Biochemist: The target is a Knr4/Smi1-like domain-containing protein from Pseudomonas mangrovi.

Target sequence: MRVEWDTSICESQPLSAQQIEGFEKITGFNLPADYREIVQRFPNSYPSKSSFRVNVGNELFIAGFGILMTLNPFSEHENVLSTLIRLRKHQDLPENLLPFAAGGGGDYLCFSYSSSAIEPSVVFWFHEVPGPEGVYPVAENFAGLLDILFTEAD

Starting minibinder sequence: RRRRMSLREIIEEFIEAIEDLFEWAEEAFRKIEEELERLEEEGASEEEVEAVIERLMGAAKNFLDAVEFIIEDFEKKLREARR

This is the structural model for those sequences.
Amino acid sequence: MRVEWDTSICESQPLSAQQIEGFEKITGFNLPADYREIVQRFPNSYPSKSSFRVNVGNELFIAGFGILMTLNPFSEHENVLSTLIRLRKHQDLPENLLPFAAGGGGDYLCFSYSSSAIEPSVVFWFHEVPGPEGVYPVAENFAGLLDILFTEAD
Amino acid sequence: RRRRMSLREIIEEFIEAIEDLFEWAEEAFRKIEEELERLEEEGASEEEVEAVIERLMGAAKNFLDAVEFIIEDFEKKLREARR
Repeated sequence: MRVEWDTSICESQPLSAQQIEGFEKITGFNLPADYREIVQRFPNSYPSKSSFRVNVGNELFIAGFGILMTLNPFSEHENVLSTLIRLRKHQDLPENLLPFAAGGGGDYLCFSYSSSAIEPSVVFWFHEVPGPEGVYPVAENFAGLLDILFTEAD
Repeated sequence: RRRRMSLREIIEEFIEAIEDLFEWAEEAFRKIEEELERLEEEGASEEEVEAVIERLMGAAKNFLDAVEFIIEDFEKKLREARR
């Protein structure tokens, strides 16, 4: 089951290795290698399969993987760094979270970093519950997220 | 395992982050300048000029936000180093 990345909707300008390294230095986050390759090649893209299931409290939701945000802080479109800064200032985003995809409606998929884990897990950050209480587990890593994406039937 | 950073390491990390941000910003502003040259050659409409102005203002705002972010991280690390 393969995810393809649609770059036809928003202008996508691939990132250089130097730009990705600069982003890591600016933010202090070490990006998972598989995500790094995808965002380098397909920033501002949409996945061919975009639905996933997430437990929000005691309810199972179907949520969406929207745009894969670029790392370029000077993009005309939503980008990772500006989103991180805004959410920390105004929405009490925990410091160990890095938003990497917009889900629409103010929700985000985030990497969740832990000192005890080699790779960050993937969490869903729900805009209606600001701060650490709005964080819901989705997958063990980026590859795990991609494996669970599906398309709703027409 | 996390080691405590020296003052020198904290300062060097800050300078590197600022330098990397400036390089990225310089490229962004260069691209905006190139777009202005294209618009001049094509005889720009008011809408096209306004879009470039919005890009310039947005890039400048994002640059300032990123600088502030880096400074706040630097201040945090300095506080931790004093403990």

Structural biologist: Every structure and every effect on binding here comes from computation, not from experiment.

Biochemist: The first step changes both binder helices with E23F/I70S. What happens?

Structural biologist: It is predicted to impair binding severely. Binder I70, in helix 2, rests against target I26, which serine hardly reaches, and binder L21 also loses target F74. Position 23 only grazes target Q18 before and after, so lost hydrophobic contact is the likelier cause. The starting design remains the running best.

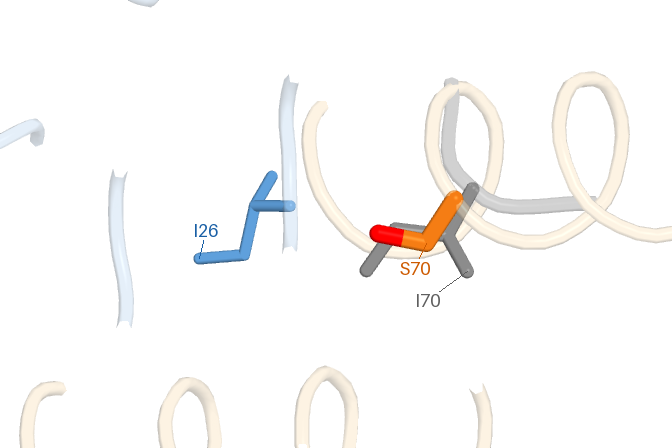
Binder change I70S beside target I26, with the old side chain gray, the new one orange and target residues blue. Dashes in these pictures mark polar contacts in a single prediction; the text counts only contacts that most of the models share.

Biochemist: What about D65N/F69G, both in helix 2?

Structural biologist: The predicted effect is strongly negative, and the binder cannot be placed reliably. Binder F69 lies across target I26, T27, L84, I85 and R88, a largely hydrophobic helical surface that glycine has no side chain to cover. Binder D65 merely brushes target I85, so I suspect the missing ring.

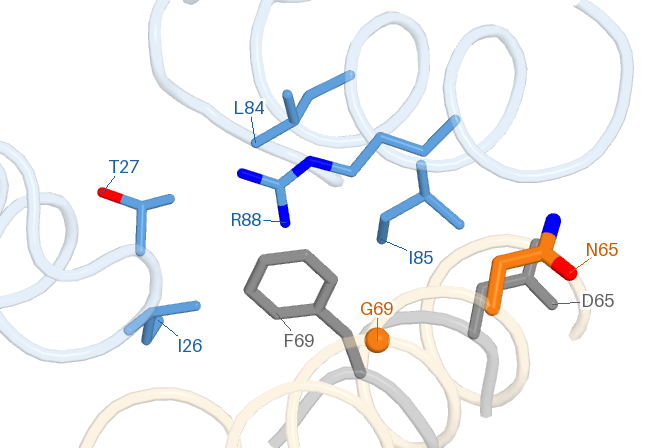
Binder changes F69G and D65N with target I26, T27, L84, I85 and R88.

Biochemist: And F63Y/K76M, in the same helix?

Structural biologist: Predicted binding is essentially unchanged, so neither is kept. Tyrosine meets target F74 as binder F63 does. Methionine gives up the salt bridge from binder K76 to target E95, suggesting that this charge pair contributes little.

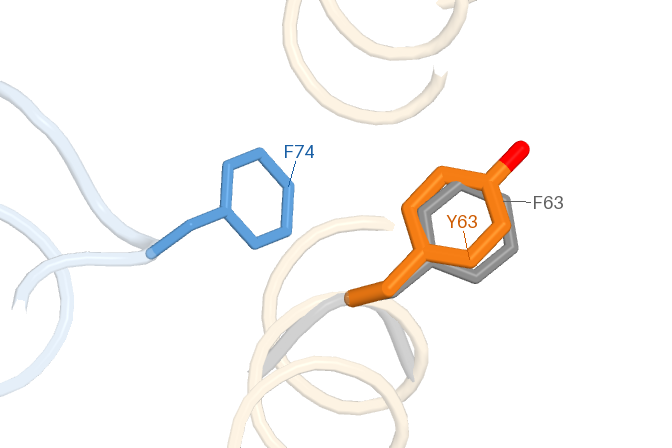
Binder change F63Y next to target F74.

Biochemist: How does A25Q/F69V fare?

Structural biologist: This pair is predicted to impair binding greatly, leaving no trustworthy model of the complex. Binder A25, in helix 1, sits against target F74, where glutamine brings polarity to an aromatic surface. Valine at 69 stays hydrophobic but has much less reach than phenylalanine. Either could be responsible.

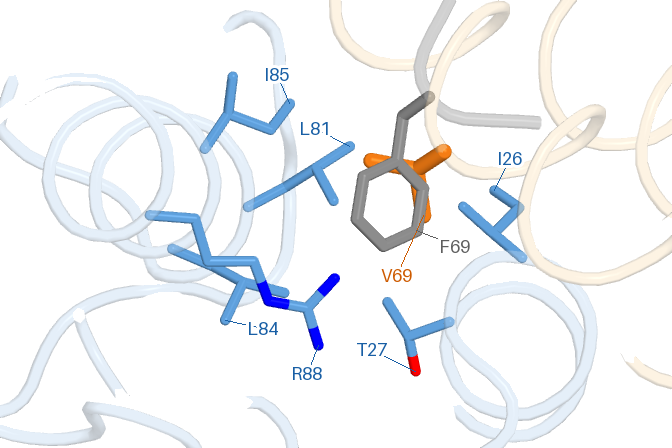
Binder change F69V with target I26, T27, L81, L84, I85 and R88.

Biochemist: Next is L21E/D65N.

Structural biologist: The predicted effect is large and negative, with no dependable binding arrangement. Binder L21, in helix 1, touches both I26 and F74 of the target, and a carboxylate between those nonpolar groups would probably be costly. D65N is present again, though, so I cannot clear it.

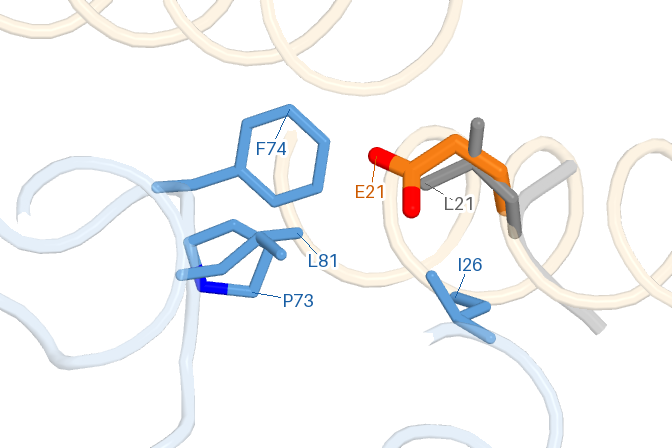
Binder change L21E with target I26, P73, F74 and L81.

Biochemist: What does W24L/N62D do?

Structural biologist: It is predicted to impair binding sharply. Binder W24, in helix 1, spans target Q19, F23 and the loop from L71 to F74, hydrogen bonding to N72. Leucine retains Q19, P73 and F74 and adds Q18 and G22, but loses the rest. In helix 2, binder N62 donates a hydrogen bond to the backbone of target P73; aspartate cannot, and rests against target F74 instead. Binder D20 gains target K25, while F69 loses target I26. Both changes plausibly loosen the hold on the loop.

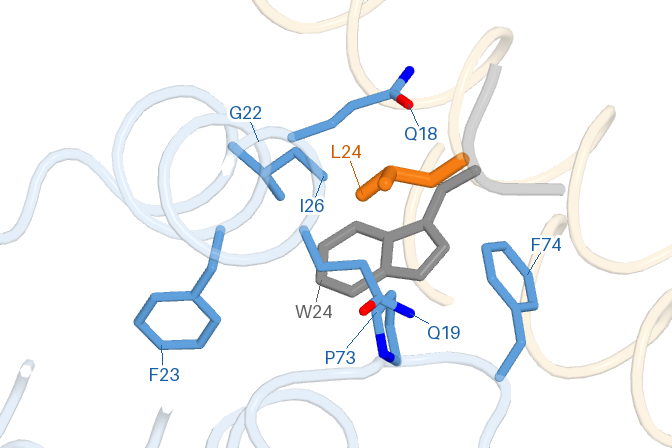
Binder change W24L with target Q18, Q19, G22, F23, I26, P73 and F74.

Biochemist: And F63M/D65E?

Structural biologist: The predicted effect is neutral, and the starting design stays. Methionine preserves the contact with target F74, so binder position 63 apparently needs no ring. Glutamate at 65, like aspartate, only skims target I85.

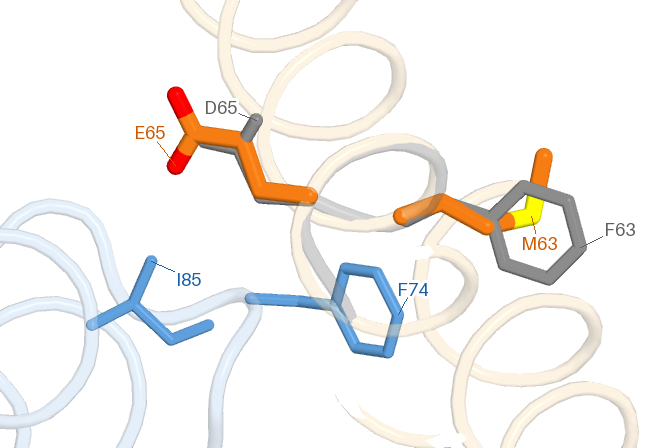
Binder changes F63M and D65E with target F74 and I85.

Biochemist: What comes of L21F/A66R?

Structural biologist: A large negative effect is predicted, and the binder's placement becomes uncertain. Phenylalanine may crowd the space binder L21 occupies between target I26 and F74. Binder A66, in helix 2, lightly touches target L81 and I85, hydrophobic neighbors that would offer arginine's charge little. The two explanations cannot be separated.

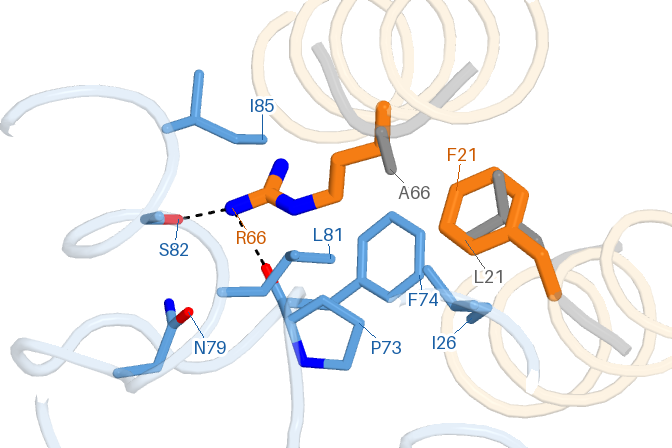
Binder changes A66R and L21F with target I26, P73, F74, N79, L81, S82 and I85.

Biochemist: How about E13N/F63L?

Structural biologist: That is predicted to improve binding, and both changes enter the running best. Binder E13, in helix 1, has no lasting contact with the target, whereas asparagine just reaches target K25. Leucine at 63 keeps the nonpolar contact with target F74. Such small differences don't explain the gain or show which change supplies it.

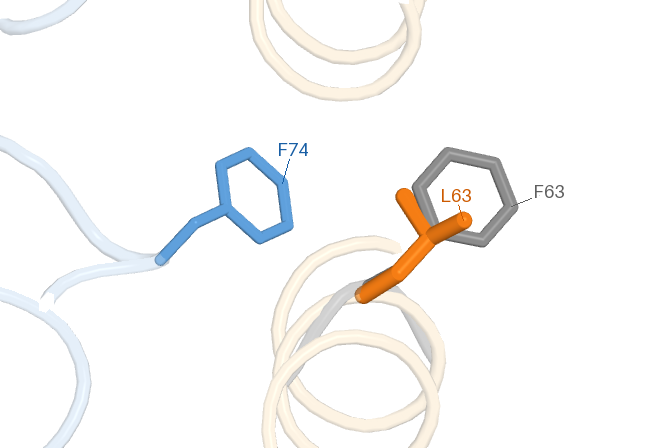
Binder change F63L beside target F74.

Biochemist: On that new background, what does E16R/F69I give?

Structural biologist: The predicted effect is heavily negative, with no reliable complex. In the running best, binder E16, in helix 1, forms a salt bridge with target K25, so arginine would bring like charges together. Isoleucine also replaces the ring lying against target L84, I85 and R88 with a smaller, branched group. Both could hurt.

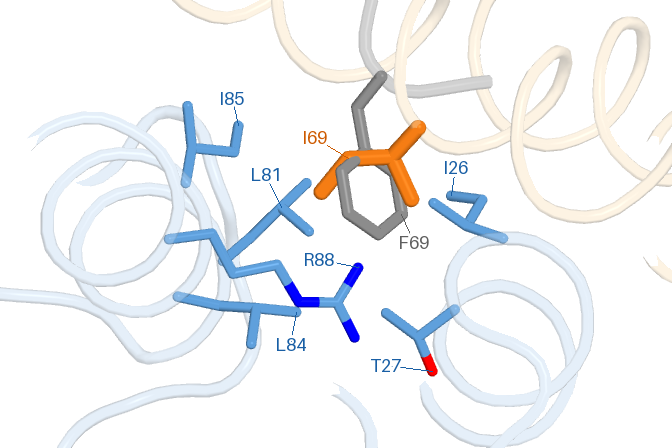
Binder change F69I with target I26, T27, L81, L84, I85 and R88.

Biochemist: And E16Y/K76H?

Structural biologist: No real change in binding is predicted, so neither is adopted. Tyrosine trades the salt bridge with target K25 for packing against it, and histidine at 76 retains only a faint contact with target E95. Both charge pairs seem replaceable.

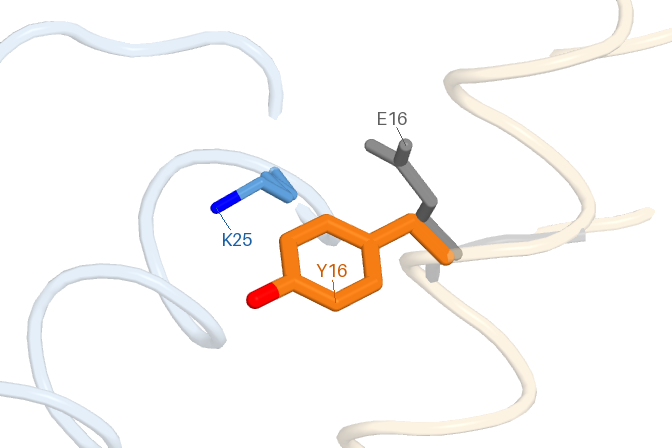
Binder change E16Y beside target K25.

Biochemist: What happens with N62D/F69R?

Structural biologist: They are predicted to impair binding drastically, and no convincing arrangement emerges. Binder N62 now both hydrogen bonds to the backbone of target P73 and touches F74; aspartate lacks the donor. Arginine at 69 would put a positive charge by target L84, I85 and the already positive R88. Either mismatch might suffice.

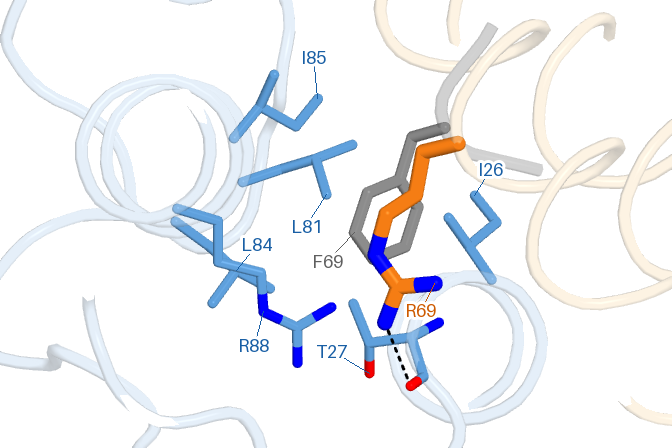
Binder change F69R with target I26, T27, L81, L84, I85 and R88.

Biochemist: Then comes A17Q/L21Q, a turn apart in helix 1.

Structural biologist: The predicted effect is very negative, with the binder's position unresolved. Binder A17 contacts target I26, and binder L21 contacts both I26 and F74. Glutamines there would probably bury polar amides against hydrophobic side chains, without partners to replace the water they shed.

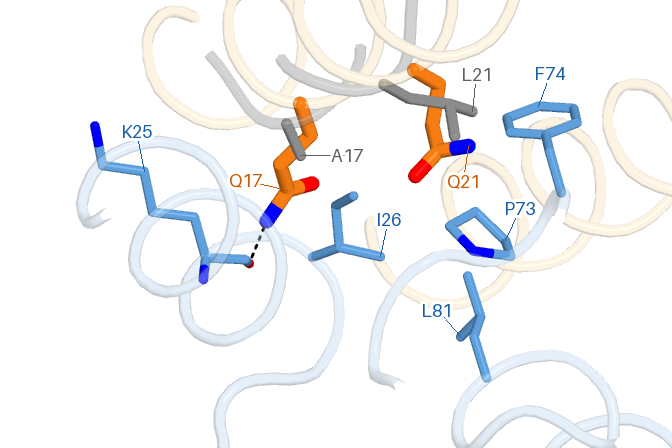
Binder changes L21Q and A17Q with target K25, I26, P73, F74 and L81.

Biochemist: What about E16I/D20T, in that same helix?

Structural biologist: The predicted effect is positive, and both join the running best. Isoleucine lies against target K25 in place of the salt bridge, and threonine sits over target G22 as aspartate did. Binder N13 settles against target K25 and F69 gains target L81, although L21 loses target I26 and E27 its hydrogen bond to target Q19. Uncharged side chains may better suit lysine's hydrocarbon stem and the exposed backbone at glycine.

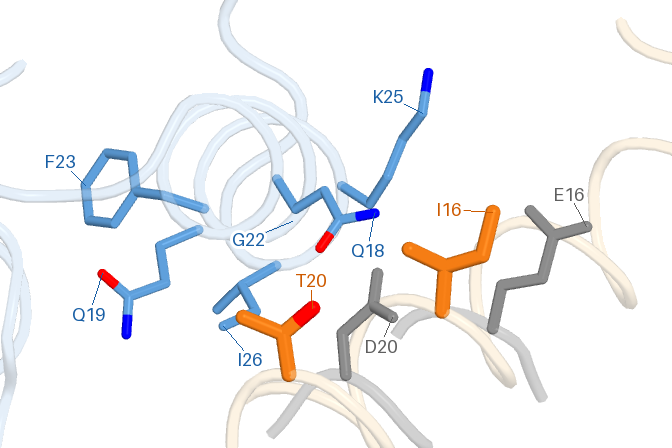
Binder changes D20T and E16I with target Q18, Q19, G22, F23, K25 and I26.

Biochemist: And I10V/I16E?

Structural biologist: It is predicted to impair binding, so the running best stands. Glutamate restores the salt bridge to target K25, while binder position 10, in helix 1, stays clear of the target with either residue. That suggests isoleucine at 16 serves better than the charge pair, though an indirect effect of I10V remains possible.

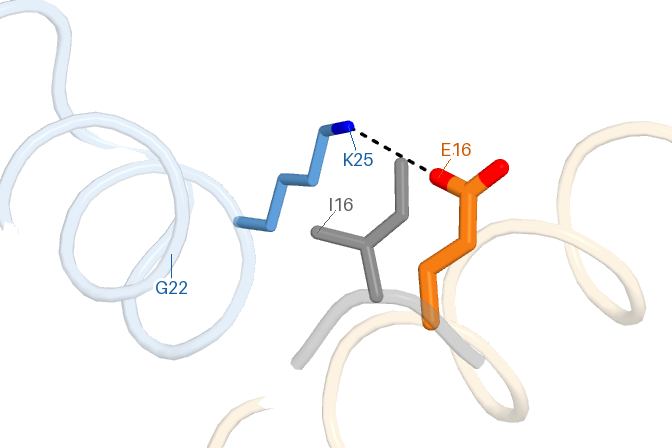
Binder change I16E with target G22 and K25.

Biochemist: How does E27Q/A66Y turn out?

Structural biologist: Predicted binding stays about level, and neither is kept. Where alanine only brushed target L81 and I85, tyrosine contacts target P73, F74, L81, S82 and I85 and hydrogen bonds to the P73 backbone. Binder W24 also gains target F23. However, binder N62 loses its hold on target P73 and F74, and F69 loses target I26, so gains and losses may cancel. Binder position 27 remains marginal, near target Q19.

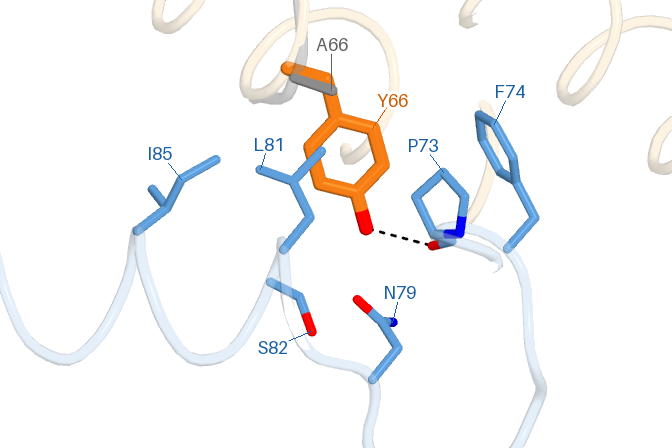
Binder change A66Y with target P73, F74, N79, L81, S82 and I85.

Biochemist: And A66Y/F74Y, this time involving the binder's own F74?

Structural biologist: The predicted effect is negligible, leaving the running best as it is. Tyrosine at 66 makes the same exchange, apparently taking over from binder N62 at target P73. Binder F74, in helix 2, has no persistent target contact; its new hydroxyl reaches the backbone of target K25, without evident net benefit.

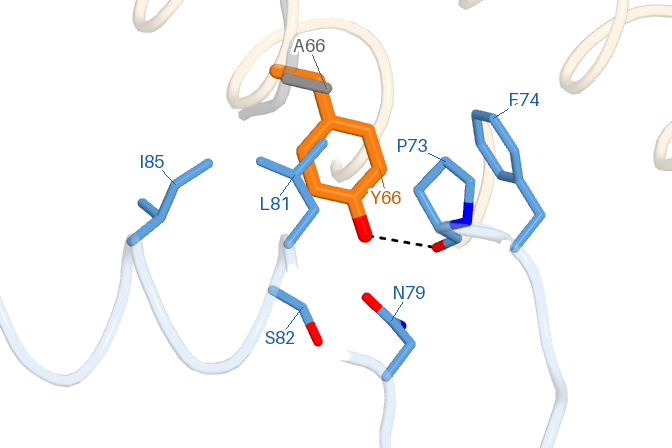
Binder change A66Y in this pairing, with target P73, F74, N79, L81, S82 and I85.

Biochemist: What does W24F/R79E do?

Structural biologist: It is predicted to leave binding much the same, and is not carried forward. Phenylalanine retains target Q19, N72, P73 and F74, exchanging L71 for L15, so a smaller aromatic seems adequate at binder position 24. Position 79, in helix 2, stays off the target. Binder F69 loses target I26, and K76 approaches the like-charged target R88.

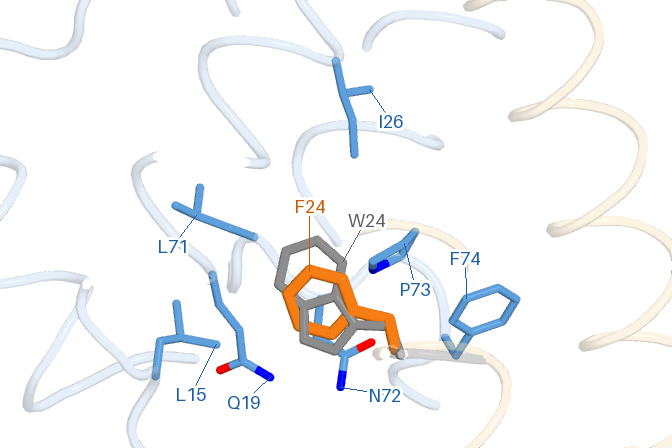
Binder change W24F with target L15, Q19, I26, L71, N72, P73 and F74.

Biochemist: And A25L/K77I?

Structural biologist: Little difference in binding is predicted, so neither stays. Leucine keeps alanine's contact with target F74, suggesting that binder position 25 has room for a larger nonpolar group. Isoleucine at 77, in helix 2, drops a glancing contact with target G28. Binder W24 gains target L15, E27 regains its hydrogen bond to target Q19, and K31 forms a salt bridge with target E11, all without a net gain.

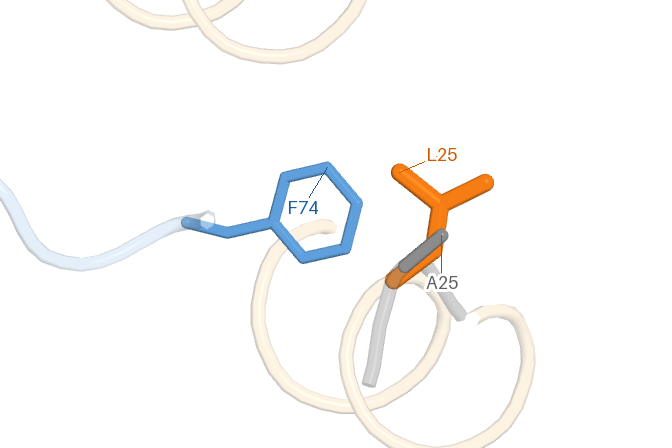
Binder change A25L beside target F74.

Biochemist: Which design is best overall?

Structural biologist: The one carrying E13N/E16I/D20T/F63L. It is predicted to improve binding greatly over the start, and its interface is modelled with confidence.

Final sequence: RRRRMSLREIIENFIIAIETLFEWAEEAFRKIEEELERLEEEGASEEEVEAVIERLMGAAKNLLDAVEFIIEDFEKKLREARR

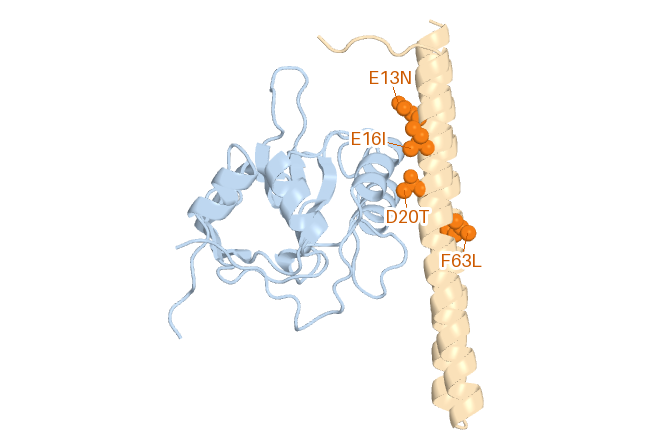
The whole final complex, with the target pale blue, the binder pale orange and side chains that differ from the start as orange spheres.

Biochemist: So what does this target want from a binder?

Structural biologist: The predictions favor hydrophobic cover for target F74, I26 and the patch around L81, L84 and I85. On the binder, that means phenylalanine at 69, leucine at 21, isoleucine at 70, alanine at 17 and an aromatic at 24. Nonpolar residues suit 25 and 63 beside target F74, with some freedom of size. The backbone of target P73 appears to want a hydrogen bond donor, either binder N62 or a tyrosine at 66. Along target G22 and K25, the favored binder residues are the uncharged N13, I16 and T20.

The predictions argue against shrinking or charging binder F69, replacing L21, putting polar groups against target I26, or making binder position 62 acidic. Because the changes come in pairs, these individual assignments are inferences. The salt bridges to target K25 and E95 look dispensable, and extra contacts alone do not reliably improve predicted binding.